# Fitting a minibinder to a Streptomyces MarR regulator

A tyrosine sits on a strand of our target, a MarR family transcriptional regulator from Streptomyces, offering a ring to pack against and a hydroxyl to hydrogen bond with. The site also includes valines, a phenylalanine and a loop arginine. We follow a 63-residue minibinder as it is edited against this surface. All structures and binding effects here are computed, and none of these binders has been made or assayed.

Target sequence: MTSPAMRPRELPFSANLMRQLLEETADLPGADYRVLSFYVTAVPLGETVRETAKKVAGTVKITEGTVSKSIGRLVANGWLFTAYRVGGVPFYRAGDRVLELAATDDDQVEQPLATVSHLPTRGVGDE

Starting binder: DDLSDRPYSVEELIEMAEIAVVAFKDGDLTREKAKELVERYRNAARSEEAEEFFRRYMRILNQ

Backbone model:
């Protein structure tokens, strides 16, 4: 089963998740964060991104060869997962390392709503 | 063979068929190869409930 239905108007990721991904991939070539960012931001994290690597290369403005090598490293390190091969064409989703970070980040999401101290909480916190 | 590495659920076979259409539209598969794959996934699904999805994908590929 893919992820439950996303809440309306929420992004499939958070700023904190993306910062953690930046830190966790610092030892990889710089293009790898850009490629990973595409896959993490395209669809809910448990779902397969329905774009070929050729299309991804065009979107992120990186050559197909560089994207292919980047994906290979990202898969080898658990950041992407090869979800399907269809006629020899691979399709990917966010890998388990992303999902583990997102689960930890998701546990912390409720705190921002309760602790947004620089914005007055009209009626919720003061009721 | 796309199906040789593990068993695939009916839902996964429907998704793989949709992906074959995407790969055709992106230029990574020929129309004939995409049709072959959709038919293969349809046959593997063996599901009357799933037939409308496979028919929809074949219709797109026949355009």
């Amino acid at each position: 089963m893919t992820s439950p239905a996303m809440r309306p108007r929420e992004l499939p990721f958070s700023a904190n998740l993306m910062r953690q991904l930046l830190e966790e991939t610092a030892d990889l070539p710089g293009a790898d964060y850009r490629v990973l960012s595409f896959y993490v931001t395209a669809v809910p994290l448990g779902e397969t991104v329905r774009e070929t690597a050729k299309k991804v290369a065009g979107t992120v403005k990186i050559t197909e060869g560089t994207v292919s090598k980047s994906i290979g490293r990202l898969v080898a390190n658990g950041w992407l997962f090869t979800a399907y091969r269809v006629g020899g064409v691979p399709f990917y989703r966010a890998g388990d390392r992303v999902l583990e970070l997102a689960a930890t980040d998701d546990d912390q999401v409720e705190q921002p709503l309760a602790t947004v101290s620089h914005l007055p909480t009209r009626g919720v916190g003061d009721e | 063979d796309d199906l040789s590495d593990r068993p695939y659920s009916v839902e996964e076979l429907i998704e793989m068929a949709e992906i074959a259409v995407v790969a055709f539209k992106d230029g990574d598969l020929t129309r004939e190869k995409a049709k072959e794959l959709v038919e293969r996934y349809r046959n593997a699904a063996r599901s009357e409930e799933a037939e409308e999805f496979f028919r929809r994908y074949m219709r797109i590929l026949n355009q």

The binder's first helix lies across the target's Tyr84, Val86 and Arg50, with its loops and second helix adding contacts. Each mutant makes one edit to the baseline, the best design so far. Edited residues always belong to the binder.

## 1. Asp26 to Gln

Asp26, in the first helix, touches and hydrogen bonds to the target's Thr52. With Gln, predicted affinity is about the same. The longer amide keeps Thr52 and reaches the target's Glu51 and Lys55, but its flexibility may offset those additions. Asp stays.

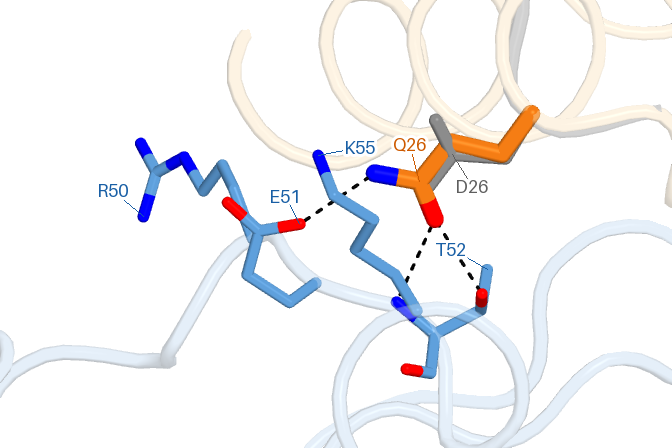
Asp26 to Gln, with the old side chain gray, the new one orange, and target residues Arg50, Glu51, Thr52 and Lys55 blue. These views use one predicted model apiece and draw its polar contacts as dashes; the discussion ignores those that don't recur across predictions.

## 2. Met16 to Leu

Met16, also in the first helix, rests against the target's Tyr84 and Val86. The modelled interaction gets weaker with Leu. It keeps only Tyr84, suggesting that its forked end cannot follow methionine's path to Val86.

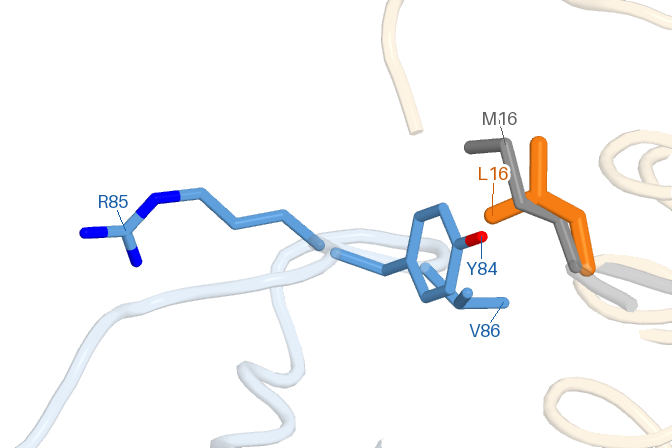
Met16 to Leu beside target Tyr84, Arg85 and Val86.

## 3. Met16 to Tyr

An aromatic ring now replaces the methionine lying on target Tyr84 and Val86. This mutant is a far poorer predicted binder. No reliable bound arrangement emerges, perhaps because the ring is too bulky for the space.

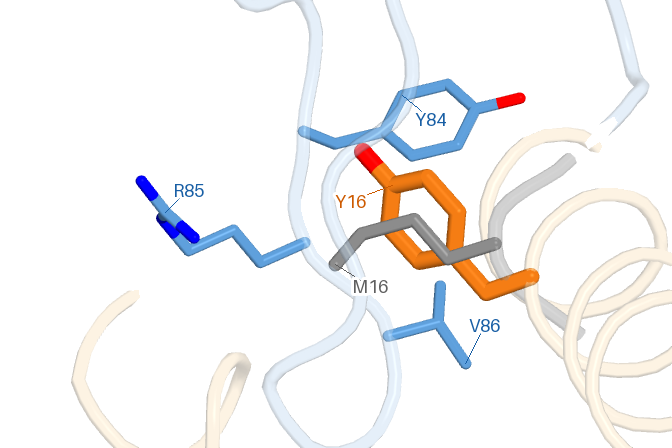
Met16 to Tyr beside target Tyr84, Arg85 and Val86.

## 4. Leu37 to Phe

From the second helix, Leu37 meets the target's Val86 and Gly87. Phe is disfavored by the calculation. It touches the same residues, so the contacts alone do not explain the loss.

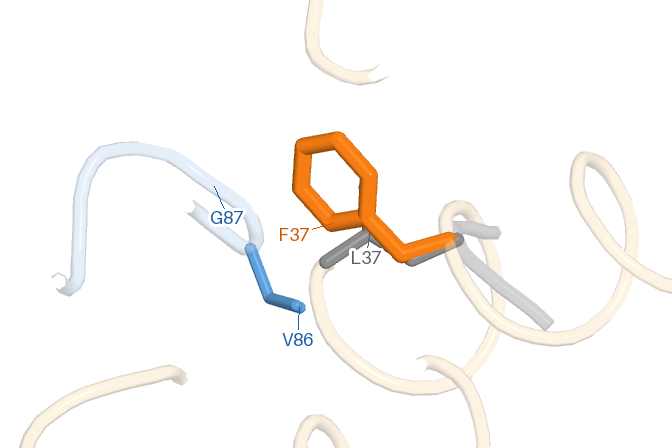
Leu37 to Phe with target Val86 and Gly87.

## 5. Arg6 to Val

Arg6, in the binder's opening loop, only grazes the target's Ala83 and Tyr84. Predicted affinity holds about level with Val, and the baseline stands. Val makes no lasting contact, and the binder's Tyr8 and Glu12 come away from Tyr84, so their packing may contribute little.

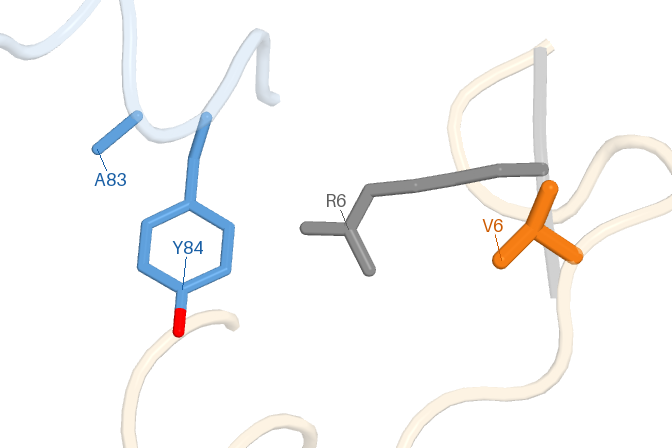
Arg6 to Val with target Ala83 and Tyr84.

## 6. Glu15 to Trp

Glu15, on the first helix, forms a salt bridge with the target's Arg50 while touching and hydrogen bonding to its Tyr84. The Trp mutant is expected to be a weaker binder. The ring leans on Arg50 alone, probably a poor exchange for the charge pairing and the Tyr84 contacts.

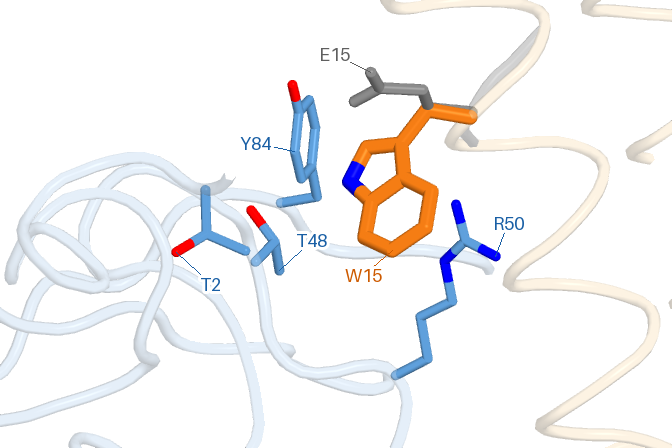
Glu15 to Trp near target Thr48, Arg50 and Tyr84.

## 7. Tyr41 to Val

Tyr41 reaches from the second helix to the target's Val86. Predicted affinity falls when it becomes Val. The new residue has no persistent contact with the target and is likely too short to span the gap.

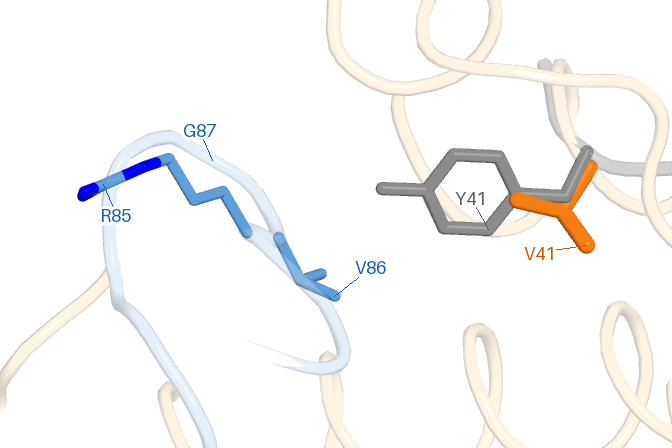
Tyr41 to Val with target Arg85, Val86 and Gly87.

## 8. Met16 to Val

The baseline is still the starting design, with Met16 against target Tyr84 and Val86. Val leaves the modelled interaction roughly unchanged, so Met remains. The smaller residue keeps both partners, which may be enough, although binder Glu12 loses target Tyr84 and binder Leu37 loses target Gly87.

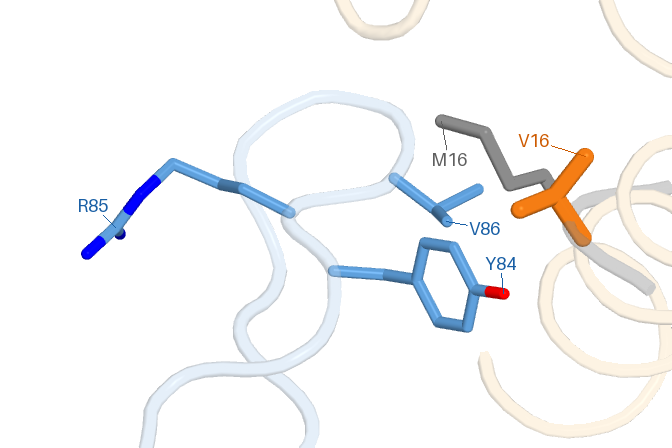
Met16 to Val beside target Tyr84, Arg85 and Val86.

## 9. Glu12 to Trp

Early in the first helix, Glu12 lies against the target's Tyr84. The calculation strongly disfavors Trp, and cannot place this binder with any certainty. Mutants 5 and 8 shed the Glu12 contact without apparent cost, so the added bulk or lost charge is a likelier cause.

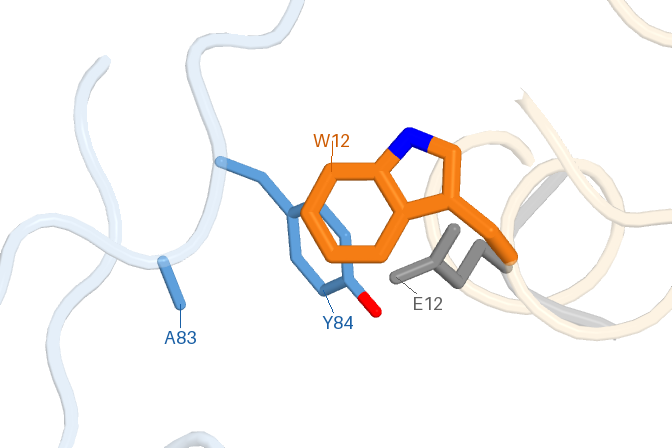
Glu12 to Trp, overlaid on the earlier design's pose, with target Ala83 and Tyr84.

## 10. Glu18 to Asp

Glu18, in the first helix, lies along the target's Arg50 and forms a salt bridge with it. With Asp, one methylene shorter, predicted affinity rises sharply, and this becomes the baseline. The contacts are unchanged and do not explain the gain. Possibly a shorter side chain fits more easily beside the arginine.

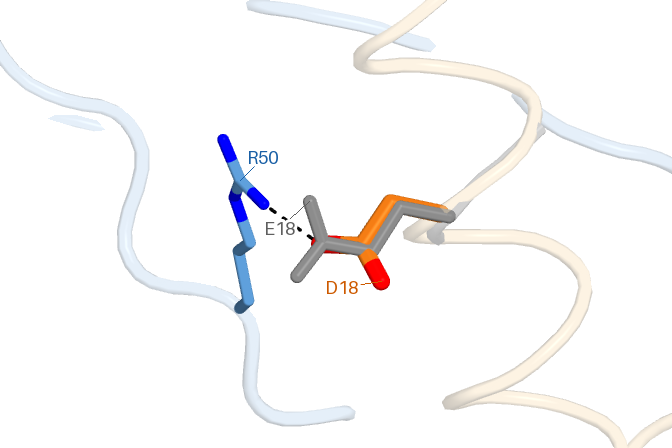
Glu18 to Asp beside target Arg50.

## 11. Asp28 to Leu

In the loop between the helices, Asp28 pairs with the charge of target Lys54 and touches target Val89. The Leu mutant is a better predicted binder, and the edit is carried forward. Leu gives up the salt bridge but nestles against the target's Thr52, Lys54 and Val89. Their methyl and methylene groups probably form a patch that suits a hydrophobic partner.

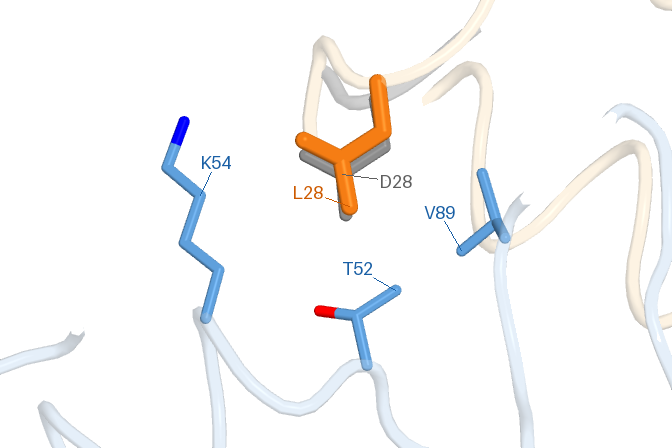
Asp28 to Leu with target Thr52, Lys54 and Val89.

## 12. Ala23 to Gly

In this baseline, Ala23 of the first helix touches the target's Val89. The modelled interaction gets much weaker with Gly. That contact disappears, and binder Asp18 stops packing against target Arg50. Removing the methyl probably leaves a gap and loosens the helix.

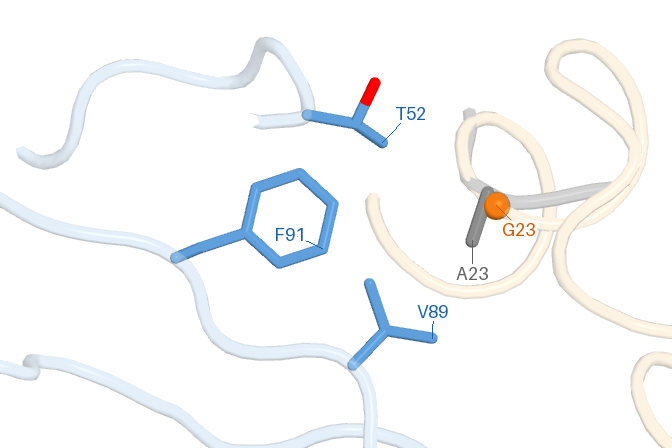
Ala23 to Gly with target Thr52, Val89 and Phe91.

## 13. Glu15 to Gln

Glu15 now lies against target Arg50 as well as Tyr84, keeping its salt bridge and hydrogen bond. Predicted affinity falls with the similarly shaped but neutral Gln. It holds Tyr84 and loses Arg50. Trp also lacks the salt bridge, so the negative charge seems to matter here.

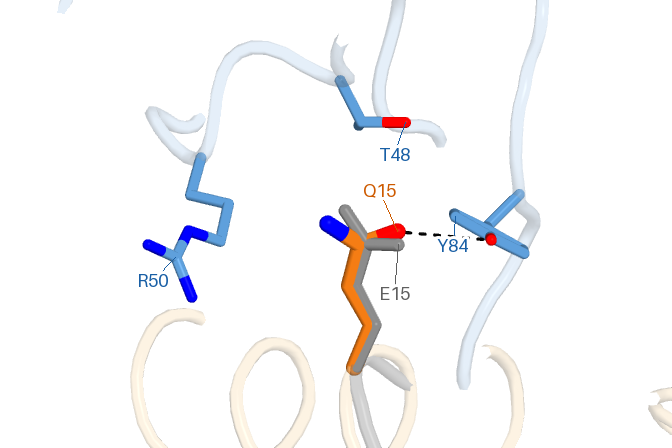
Glu15 to Gln near target Thr48, Arg50 and Tyr84.

## 14. Asp26 to Pro

Besides its contacts with target Thr52, Asp26 now makes a backbone hydrogen bond to target Lys54. Pro is heavily disfavored by the calculation. It has no stable contact, and the binder shifts: its opening loop gains contacts with target Ala83, Arg85 and Gly88, while its Glu12, Val22 and Ala23 lose their packing. Since Gln is tolerated here, proline may be distorting the helix as well as removing hydrogen bonds.

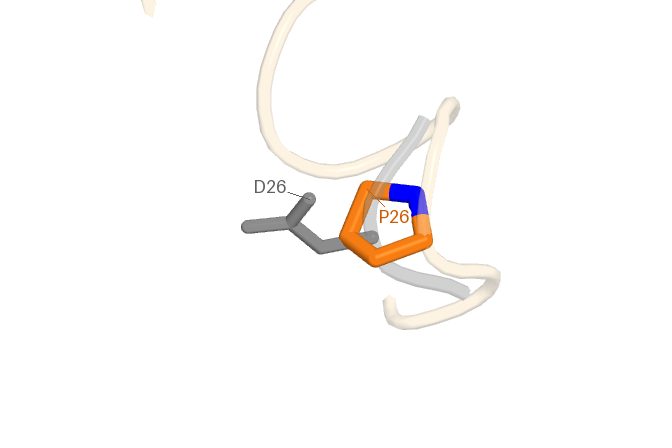
Asp26 to Pro, with the old binder overlaid on the new pose and no target residue near enough to draw.

## 15. Met16 to Ile

Ile takes the place of the methionine on target Tyr84 and Val86. The result is a poorer predicted binder. Ile keeps both partners and binder Ala23 gains target Phe91, but binder Tyr41 loses Val86. With Val tolerated and Leu, Ile and Tyr disfavored, exact shape appears to matter more than hydrophobicity.

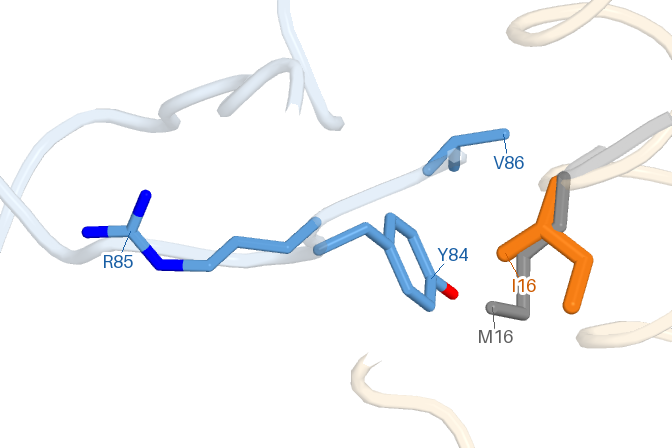
Met16 to Ile beside target Tyr84, Arg85 and Val86.

## 16. Val22 to Ile

Val22, on the first helix, contacts the target's Phe91. The calculation shows no real preference between Val and Ile, so Val stays. Ile keeps Phe91 and also reaches target Arg50, a contact that seems to add little.

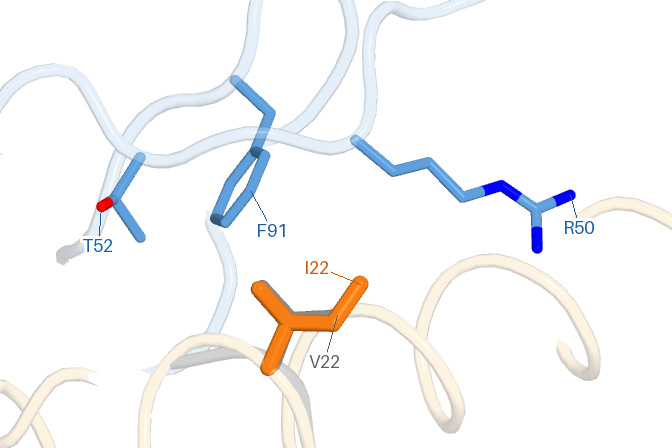
Val22 to Ile with target Arg50, Thr52 and Phe91.

## 17. Ile19 to Leu

Midway along the first helix, Ile19 sits among the target's Arg50, Tyr84, Val86 and Phe91. The modelled interaction gets stronger with Leu, which joins the baseline. Its partners are the same, so the reason is uncertain. Moving the branch away from the backbone may improve the fit or steady the helix.

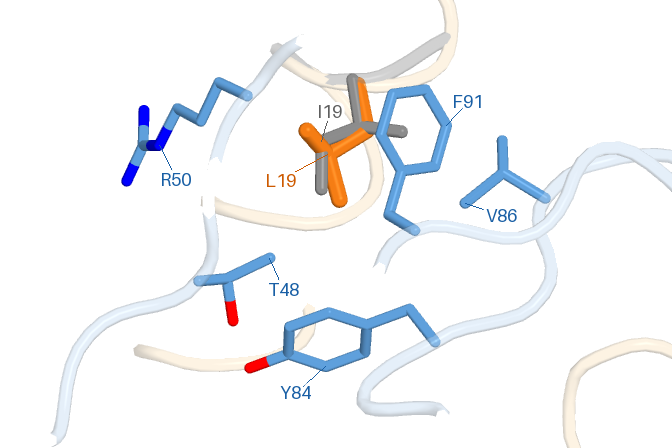
Ile19 to Leu among target Arg50, Tyr84, Val86 and Phe91.

## 18. Asp18 to Ile

Asp18 holds a salt bridge to the target's Arg50. With Ile, predicted affinity hardly moves, and Asp is retained. Ile rests against Arg50, while binder Glu15 loses its Arg50 packing and its hydrogen bond to target Tyr84, and binder Leu37 loses target Val86. Nonpolar contact can apparently stand in for charge at this position.

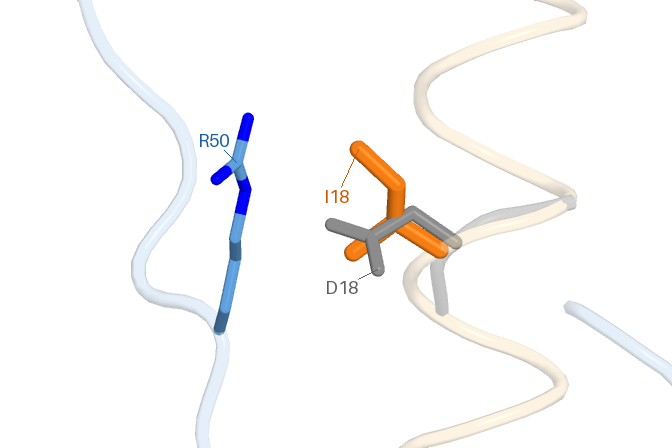
Asp18 to Ile beside target Arg50.

## What this target wants

The best design combines Glu18 to Asp, Asp28 to Leu and Ile19 to Leu. It is expected to be a much stronger binder than the starting design, and its interface is modelled with confidence.

Final binder: DDLSDRPYSVEELIEMADLAVVAFKDGLLTREKAKELVERYRNAARSEEAEEFFRRYMRILNQ

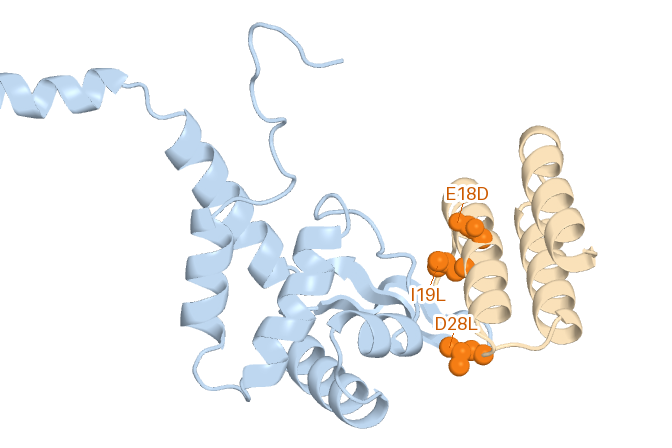
The final complex, with the target pale blue, the binder pale orange and the side chains changed from the start as orange spheres.

The predictions favor a closely fitted hydrophobic face over the target's Tyr84, Val86, Val89 and Phe91. On the binder's first helix, that means Leu at 19, Met or Val at 16, Val or Ile at 22, and Ala at 23. Leu37 and Tyr41 cover target Val86 from the second helix, and Leu is preferred to Asp at loop position 28, even beside a target lysine.

Around the target's Arg50, the predictions favor a negative charge at binder position 15 and Asp over Glu at 18, where Ile does about as well as Asp. Binder position 26 accepts Asp or Gln, each hydrogen bonding to target Thr52.

The edits to avoid, by these calculations, are large aromatics at binder positions 12, 15, 16 and 37, Leu or Ile at 16, a short side chain at 41, and the helix breakers Gly at 23 and Pro at 26.